A nanobody against petunia actin-depolymerizing factor 1

Target, actin-depolymerizing factor 1 from Petunia hybrida: MANAASGMAVHDDCKLRFLELKAKRTHRFIVYKIEEKQKQVVVEKIGEPTESYEDFAASLPENECRYAVYDFDFVTAENCQKSRIFFIAWCPDTARVRSKMIYASSKDRFKRELDGIQVELQACDPTEMGLDVIQSRAN

Starting nanobody: QLQLVESGGGLVQAGGSLRLSCTASGSYDFMGWFRQGPGKEREFVAVIMIEMGFTYYVDSVKGRFTISRDNAKNTLYLQMNSLKSEDTAVYYCAAGLDLWDYDDDYWGKGTRVTVSS

The two are predicted to dock like this:
């Protein structure tokens, strides 16, 4: 694994599970956590396709940072099924400042492993990633 | 040997301004300011990541304080405007050599800021 600017490693599961979400659509979402002592991002949780956006939002800790991807399904005005893959940087205001810095500095490196992200959101509280925000950004 | 030397503290009336400086020797991933008010725990004020220029502020100072750095002088600044009595504290400069190594942070001796009404 190449760990250029930040020195952070990306666990192989991160890319593998993302490819399953993107290509096979077997996961609704993936929550990633940086294990700071190991300098490594890992998969923390995988959401089933039956889980709602509210289930996803509830899985994010109130006072800790995470990255996440969400496969948002919607129907266009022409009645076509579509999806958009969101990358969400969850960095709540109550998180430790050191963790916020680690997640901010590691974000671009980690995103390079996840080819196919279509929309990126930065969220500091639940309203910045509410379903209304997701719907408006999907198109 | 990292040395952090703060300056710029003093007595100021509410609504006034002060500019704190922290001169540093060496190279860091980030620098920041913390403060400790009378009878309180030390609290975070602001931080800047050296390479990225990324900044964070505690909510109570957003819009009033600005953190910045002069790379040529290796000096960190905190411009404090619209000062309030609750900003009274000893302000500490802090620096981290390695963002990922929590045990390797350095602290200055502090500079006192007193805001009077």
């Amino acid at each position: 694994m190449a760990n250029a600017a930040s020195g952070m490693a990306v666990h192989d599961d991160c890319k593998l599970r993302f490819l399953e979400l993107k290509a096979k659509r077997t996961h609704r979402f993936i929550v990633y956590k940086i294990e700071e002592k190991q300098k490594q991002v890992v998969v923390e949780k995988i959401g089933e396709p039956t889980e709602s956006y509210e289930d996803f939002a509830a899985s994010l800790p109130e006072n800790e940072c995470r990255y996440a991807v969400y496969d948002f399904d919607f129907v266009t005005a022409e009645n076509c099924q579509k999806s958009r893959i969101f990358f969400i940087a969850w960095c709540p205001d109550t998180a430790r400042v050191r963790s916020k810095m680690i997640y901010a500095s590691s974000k671009d490196r980690f995103k390079r492993e996840l080819d196919g992200i279509q929309v990126e959101l930065q969220a500091c509280d639940p309203t910045e990633m509410g379903l209304d925000v997701i719907q408006s950004r999907a198109n | 040997q990292l040395q952090l030397v703060e300056s710029g503290g003093g007595l100021v009336q509410a609504g006034g301004s002060l500019r704190l400086s922290c001169t540093a020797s060496g190279s860091y991933d980030f620098m920041g300011w913390f403060r400790q008010g009378p009878g309180k725990e030390r609290e975070f004020v602001a931080v800047i990541m050296i390479e990225m220029g990324f900044t964070y502020y505690v909510d109570s100072v957003k819009g009033r304080f600005t953190i910045s750095r002069d790379n040529a002088k290796n000096t960190l600044y905190l411009q404090m405007n619209s000062l309030k009595s609750e900003d009274t504290a000893v302000y500490y400069c802090a620096a981290g050599l390695d963002l990922w190594d929590y045990d390797d942070d350095y602290w200055g001796k502090g500079t006192r800021v007193t805001v009077s009404s």

The site centers on a target helix that presents hydrophobic Val97, Met101, Ile102 and Ala104 alongside Arg98, Lys100 and Ser105. Beside it lies a patch formed by target Ile34 and Lys39 on strands and Met8 and Glu36 in loops. In the starting binder, Phe30, Val47, Met49 and Leu99 surround target Met101, while binder Trp100 covers the neighboring patch. The third binding loop, CDR3, holds target Arg98 through backbone hydrogen bonds and a salt bridge from binder Asp105.

Numbering runs sequentially along each chain and follows no antibody scheme, and every replacement is in the binder. All structures and outcomes here are computed predictions, not measurements.

Step 1. M52L/L99V/D101E/Y102W probably ranks worse than the starting design, which remains the incumbent. In CDR3, Val99 and Glu101 preserve the backbone hydrogen bonds to target Arg98. Binder Trp102 lies against target Glu36, Arg96 and Arg98 but lacks the tyrosine's hydrogen bond to Glu36. In CDR2, Leu52 adds contact with target Ala5. New polar contacts also form elsewhere, so no clear cause emerges.

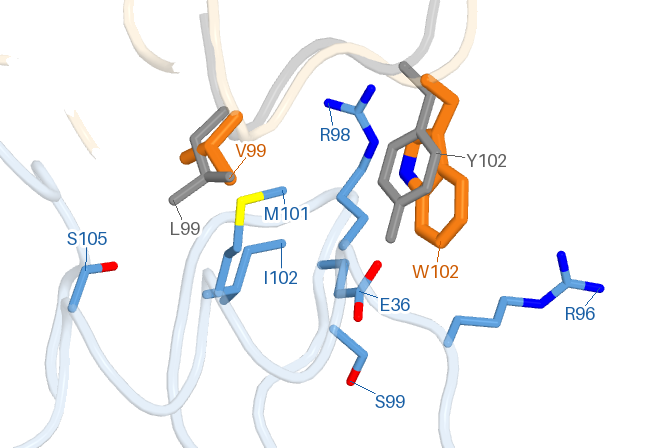
L99V and Y102W near target Glu36, Arg98 and Met101, with old side chains gray, new ones orange and target residues blue. The close-ups each come from a single predicted structure, whose polar contacts are dashed; the text counts only contacts that most of the models share.

Step 2. M49V/M52Y/F54V/D105Y ranks about level with the incumbent and is not kept. The smaller CDR2 residues Val49 and Val54 still reach target Met101 and Ala104, respectively, and binder Tyr52 hydrogen-bonds to the backbone of target Ala5 and Ser105. Binder Tyr105 trades the salt bridge with target Arg98 for a hydrogen bond. Gains and losses may cancel.

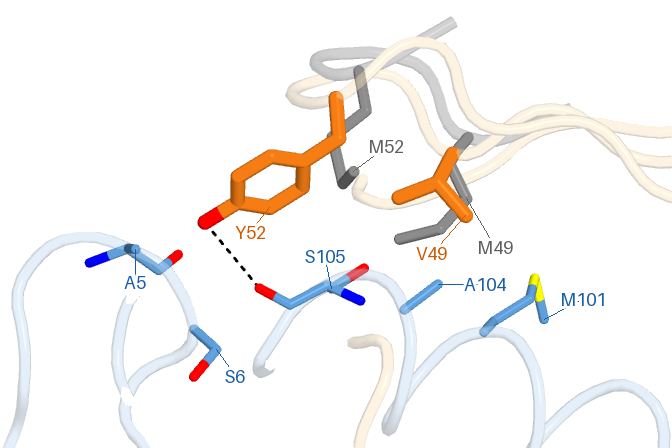
M52Y and M49V with target Ala5, Met101, Ala104 and Ser105.

Step 3. F54I is predicted to improve binding and becomes the incumbent. The CDR2 phenylalanine rests against target Ala104, whereas isoleucine only grazes it. Reduced contact does not itself explain the gain, though a smaller aliphatic side chain may let the loop settle more comfortably against the helix.

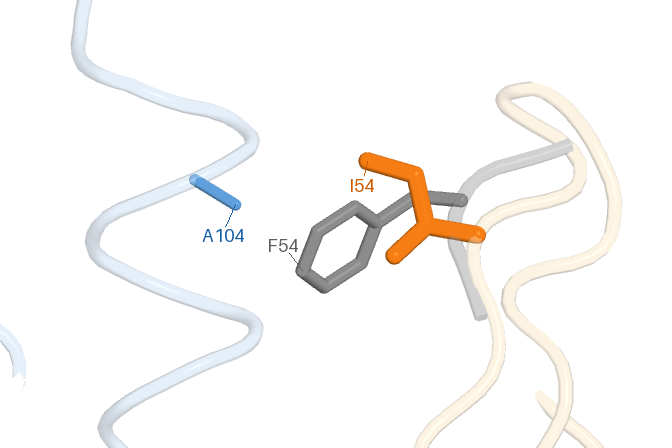
F54I beside target Ala104.

Step 4. M49I slightly underperforms the incumbent in silico, so methionine stays. Both side chains touch target Met101, and the variant adds contacts from binder Glu51 to target Met1 and from binder Trp100 to target Ala5. Isoleucine is shorter and less flexible than methionine, but the contacts do not account for the small decline.

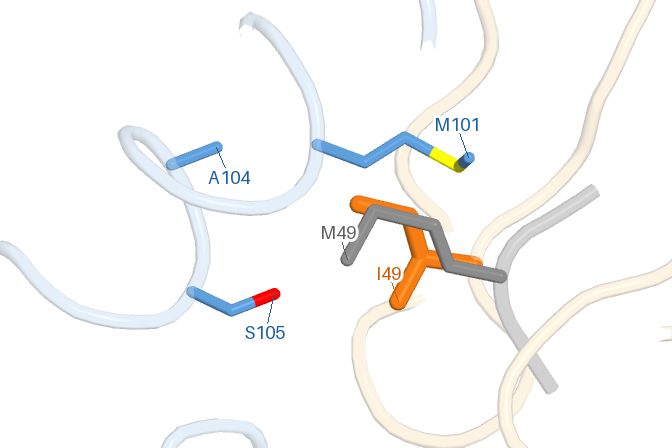
M49I with target Met101, Ala104 and Ser105.

Step 5. M52L/D98S/Y102W ranks worse and is dropped. Binder Trp102 stays against target Arg96 and Arg98 but loses the tyrosine's hydrogen bonds to target Glu36 and Arg96. Binder Ser98 retains the backbone hydrogen bond to target Arg98, while binder Leu52 and Leu99 no longer meet target Ala104 and Ile102, respectively. These losses plausibly add up, although no one replacement can be blamed.

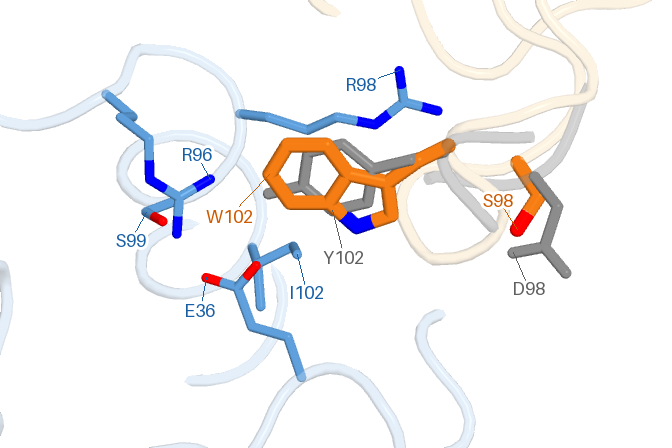
Y102W and D98S with target Glu36, Arg96, Arg98 and Ile102.

Step 6. Y56D/W100E/Y102I is predicted to impair binding severely, and the incumbent stands. The variant cannot be placed reliably on the target. In the incumbent, Tyr56, just past CDR2, covers target Val97, Lys100 and Met101; binder Trp100 spans the patch beside the helix; and binder Tyr102 hydrogen-bonds to target Glu36 and Arg96. Removing all three rings while adding two carboxylates, which are costly to bury, probably takes away too much nonpolar surface.

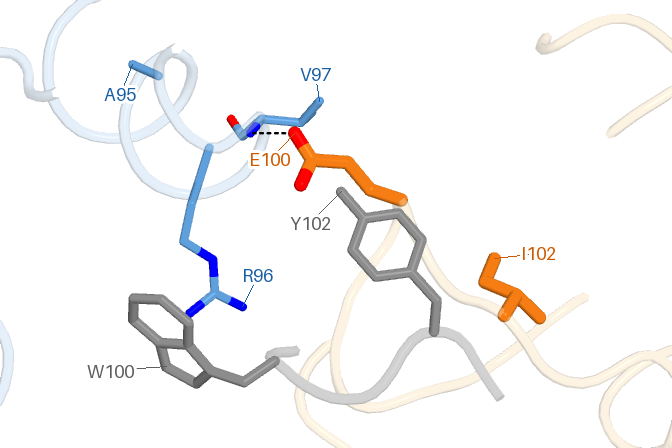
W100E and Y102I near target Ala95, Arg96 and Val97, with the old binder laid onto the new pose.

Step 7. W100F leaves the ranking essentially unchanged, and tryptophan is retained. Phenylalanine reaches the same target residues from CDR3: Met8, Ile34, Glu36, Lys39 and Ile102. Binder Asp98 also gains a salt bridge to target Lys39. The patch appears to accept either aromatic ring, with no special need for an indole.

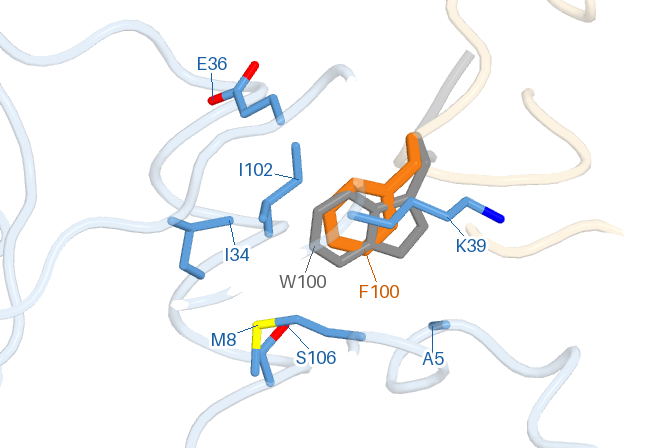
W100F among target Met8, Ile34, Glu36, Lys39 and Ile102.

Step 8. M52L/L99V/Y102W/D105P outperforms the incumbent in silico, and all four replacements carry forward. Binder Trp102 gives up the tyrosine's hydrogen bonds and lies across target Val97, Arg98 and Met101. Binder Val99 adds target Ser105 to its contacts, while binder Leu52 keeps only target Ala104. Binder Pro105 has no lasting contact, and target Arg98 loses both that salt bridge and its backbone hydrogen bonds with binder residues 98, 99 and 101. CDR3 seems to exchange polar contacts for nonpolar coverage of the helix. Step 1 shares three of these replacements, so the rigid proline may help reshape the loop, but that variant also differs at binder positions 54 and 101.

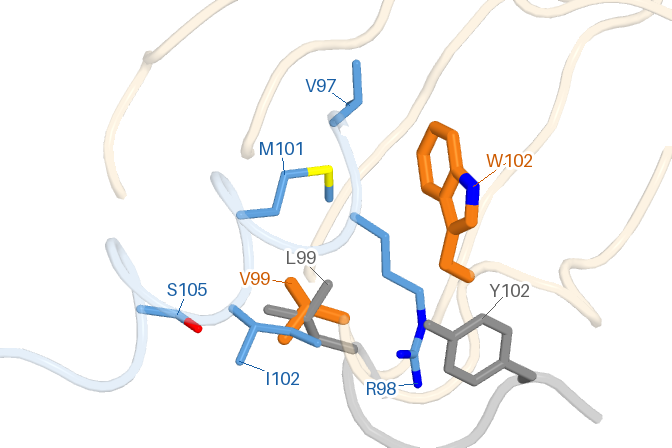
Y102W and L99V with target Val97, Arg98, Met101, Ile102 and Ser105, the old binder overlaid on the new pose.

Step 9. With Y56W/W100A/W102I the design ranks worse, and none of the three is kept. Binder Trp56 preserves the tyrosine's contacts. Binder Ala100 keeps a backbone hydrogen bond to target Arg98 but is too short to reach target Met8, Ile34, Glu36, Lys39 or Ile102, and binder Ile102 misses target Val97. The lost aromatic coverage likely outweighs a new salt bridge from binder Asp103 to target Arg96.

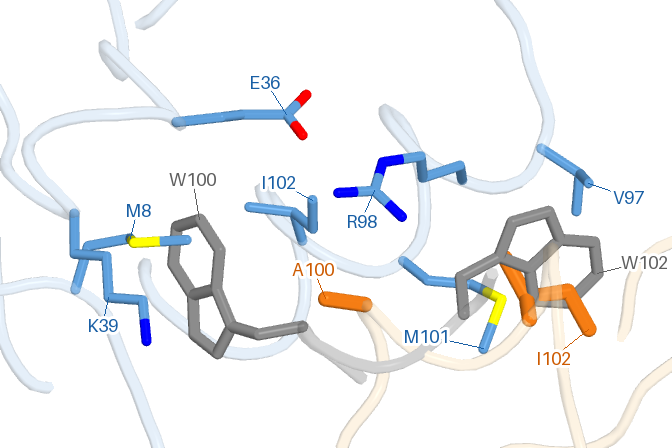
W100A and W102I with target Met8, Glu36, Lys39, Val97 and Arg98.

Step 10. F30A/M49I/I50V/I54K underperforms in silico and is set aside. In CDR1, Ala30 hardly reaches target Met101, which the phenylalanine ring covers. Binder Ile49 keeps target Met101 but loses Ala104 and Ser105. Binder Lys54 leans on target Ala104, and binder position 50 stays out of contact. Thinner packing around target Met101 is a plausible cause, though the replacements cannot be separated.

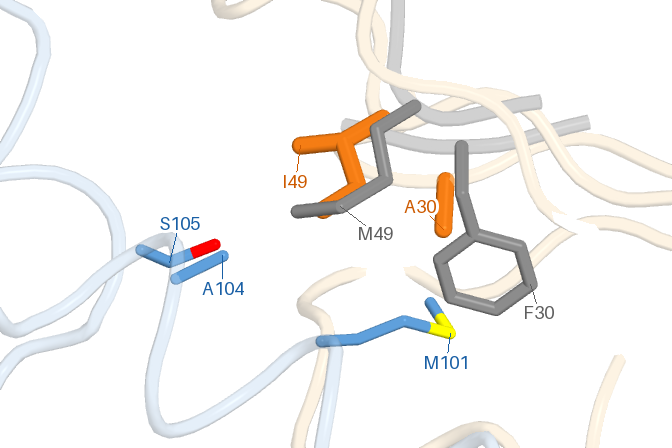
M49I and F30A with target Met101, Ala104 and Ser105.

Step 11. M49I alone, now on the step 8 incumbent, ranks about the same and is not adopted. Isoleucine again holds target Met101 without reaching Ala104 or Ser105, while binder Tyr56 and Trp100 gain hydrogen bonds to the target backbone. Methionine's longer reach thus seems dispensable, suggesting that the decline in step 10 involves the other replacements.

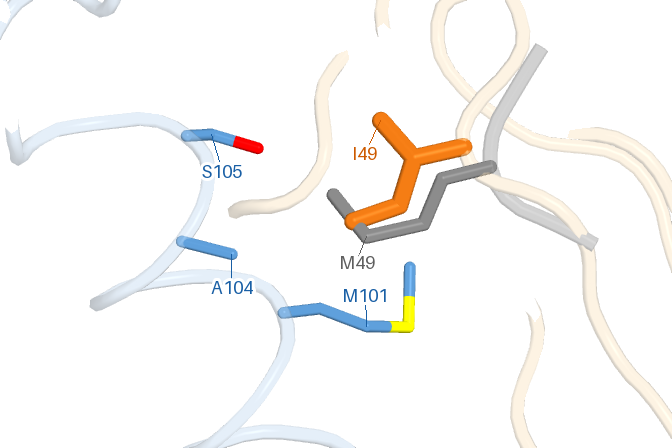
M49I beside target Met101, Ala104 and Ser105.

Step 12. Y28A/E51R/D98S ranks slightly better and becomes the incumbent. Binder positions 28 in CDR1 and 98 in CDR3 have no persistent target contact before or after, and Arg51 in CDR2 only brushes target Ser105. The binder becomes less negatively charged, but direct contacts do not explain the small gain.

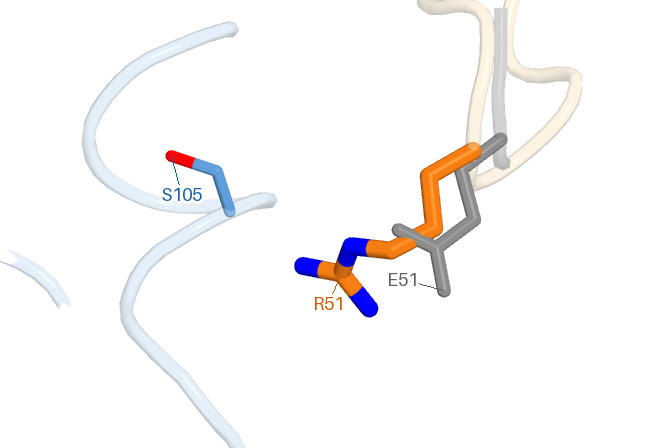
E51R near target Ser105.

Step 13. M49G ranks far worse, leaving the incumbent in place. Methionine spans target Met101, Ala104 and Ser105, whereas glycine scarcely meets Met101. Binder Phe30, Leu52 and Val99 also lose contact with target Met101, Ala104 and Ser105, respectively, although binder Arg51 gains a hydrogen bond to the target backbone. A hydrophobic side chain at binder position 49 apparently both fills the center of the interface and supports its neighbors.

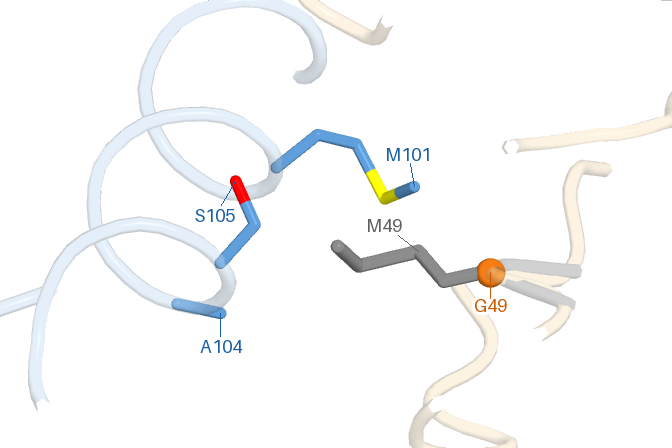
M49G with target Met101, Ala104 and Ser105.

Step 14. D29E/M49I/R51E/D104N makes little difference to predicted binding and is not carried forward. In CDR1, Glu29 gains a hydrogen bond to target Ser105, while binder Ile49 keeps only target Met101. Binder Glu51 and Asn104 have no stable partner on the target. The new bond may offset reduced packing, as binder Leu52 also leaves target Ala104 and binder Tyr56 leaves target Val97.

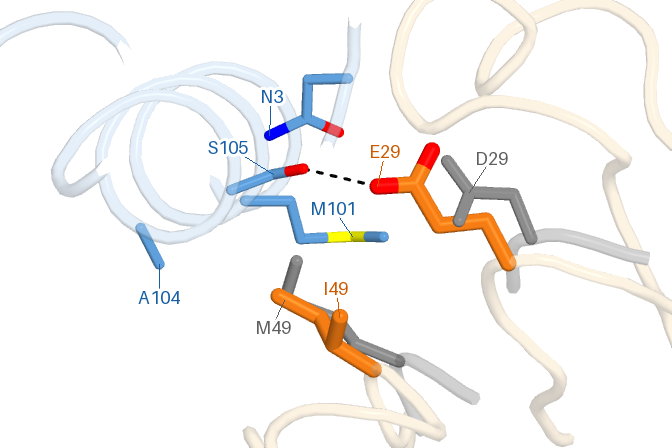
M49I and D29E with target Asn3, Met101, Ala104 and Ser105.

Step 15. F30V/V47Y/M49V/D103Q underperforms by a wide margin in silico and is discarded. Binder Val30 and Val49 still touch target Met101, though the latter loses Ala104 and Ser105. At the base of CDR2, bulky Tyr47 contacts target Val97 and Met101 while binder Tyr56 loses both, which suggests crowding. Neutral Gln103 in CDR3 touches target Arg98 but cannot keep the aspartate's salt bridge. Any of these changes may contribute.

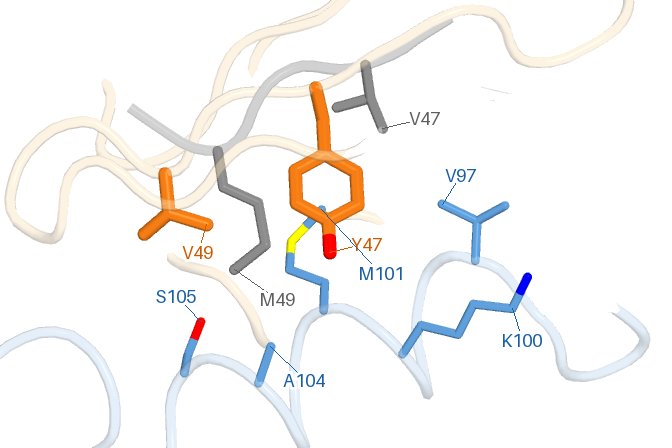
M49V and V47Y with target Val97, Lys100, Met101, Ala104 and Ser105.

The best design is the step 12 incumbent. It carries Y28A/E51R/M52L/F54I/D98S/L99V/Y102W/D105P, ranks far better than the start and has a confidently predicted interface.

Final nanobody: QLQLVESGGGLVQAGGSLRLSCTASGSADFMGWFRQGPGKEREFVAVIMIRLGITYYVDSVKGRFTISRDNAKNTLYLQMNSLKSEDTAVYYCAAGLSVWDWDDPYWGKGTRVTVSS

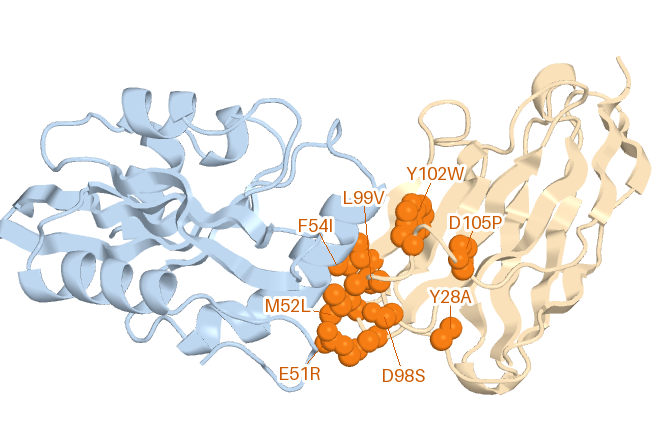
The final complex, with the target pale blue, the binder pale orange and side chains that differ from the start as orange spheres.

The predictions favor a hydrophobic enclosure around target Met101, built from binder Phe30, Val47, Met49, Tyr56, Val99 and Trp102. Binder Phe44 and Leu52 extend it to target Val97 and Ala104, respectively. Binder position 49 needs nonpolar bulk, with isoleucine close to methionine and glycine far behind. At binder position 100, either tryptophan or phenylalanine covers the patch beside the helix, and at position 54 isoleucine is preferred to phenylalanine.

Binder Trp102 is favored only in the combination with Leu52, Val99 and Pro105, so these are best carried together. Binder Asp103 supplies the final salt bridge to target Arg98, but extra polar contacts do not reliably raise the ranking. The predictions argue against emptying binder position 49, and against combinations that shrink Phe30, enlarge Val47, or exchange the interface aromatics for small or acidic residues.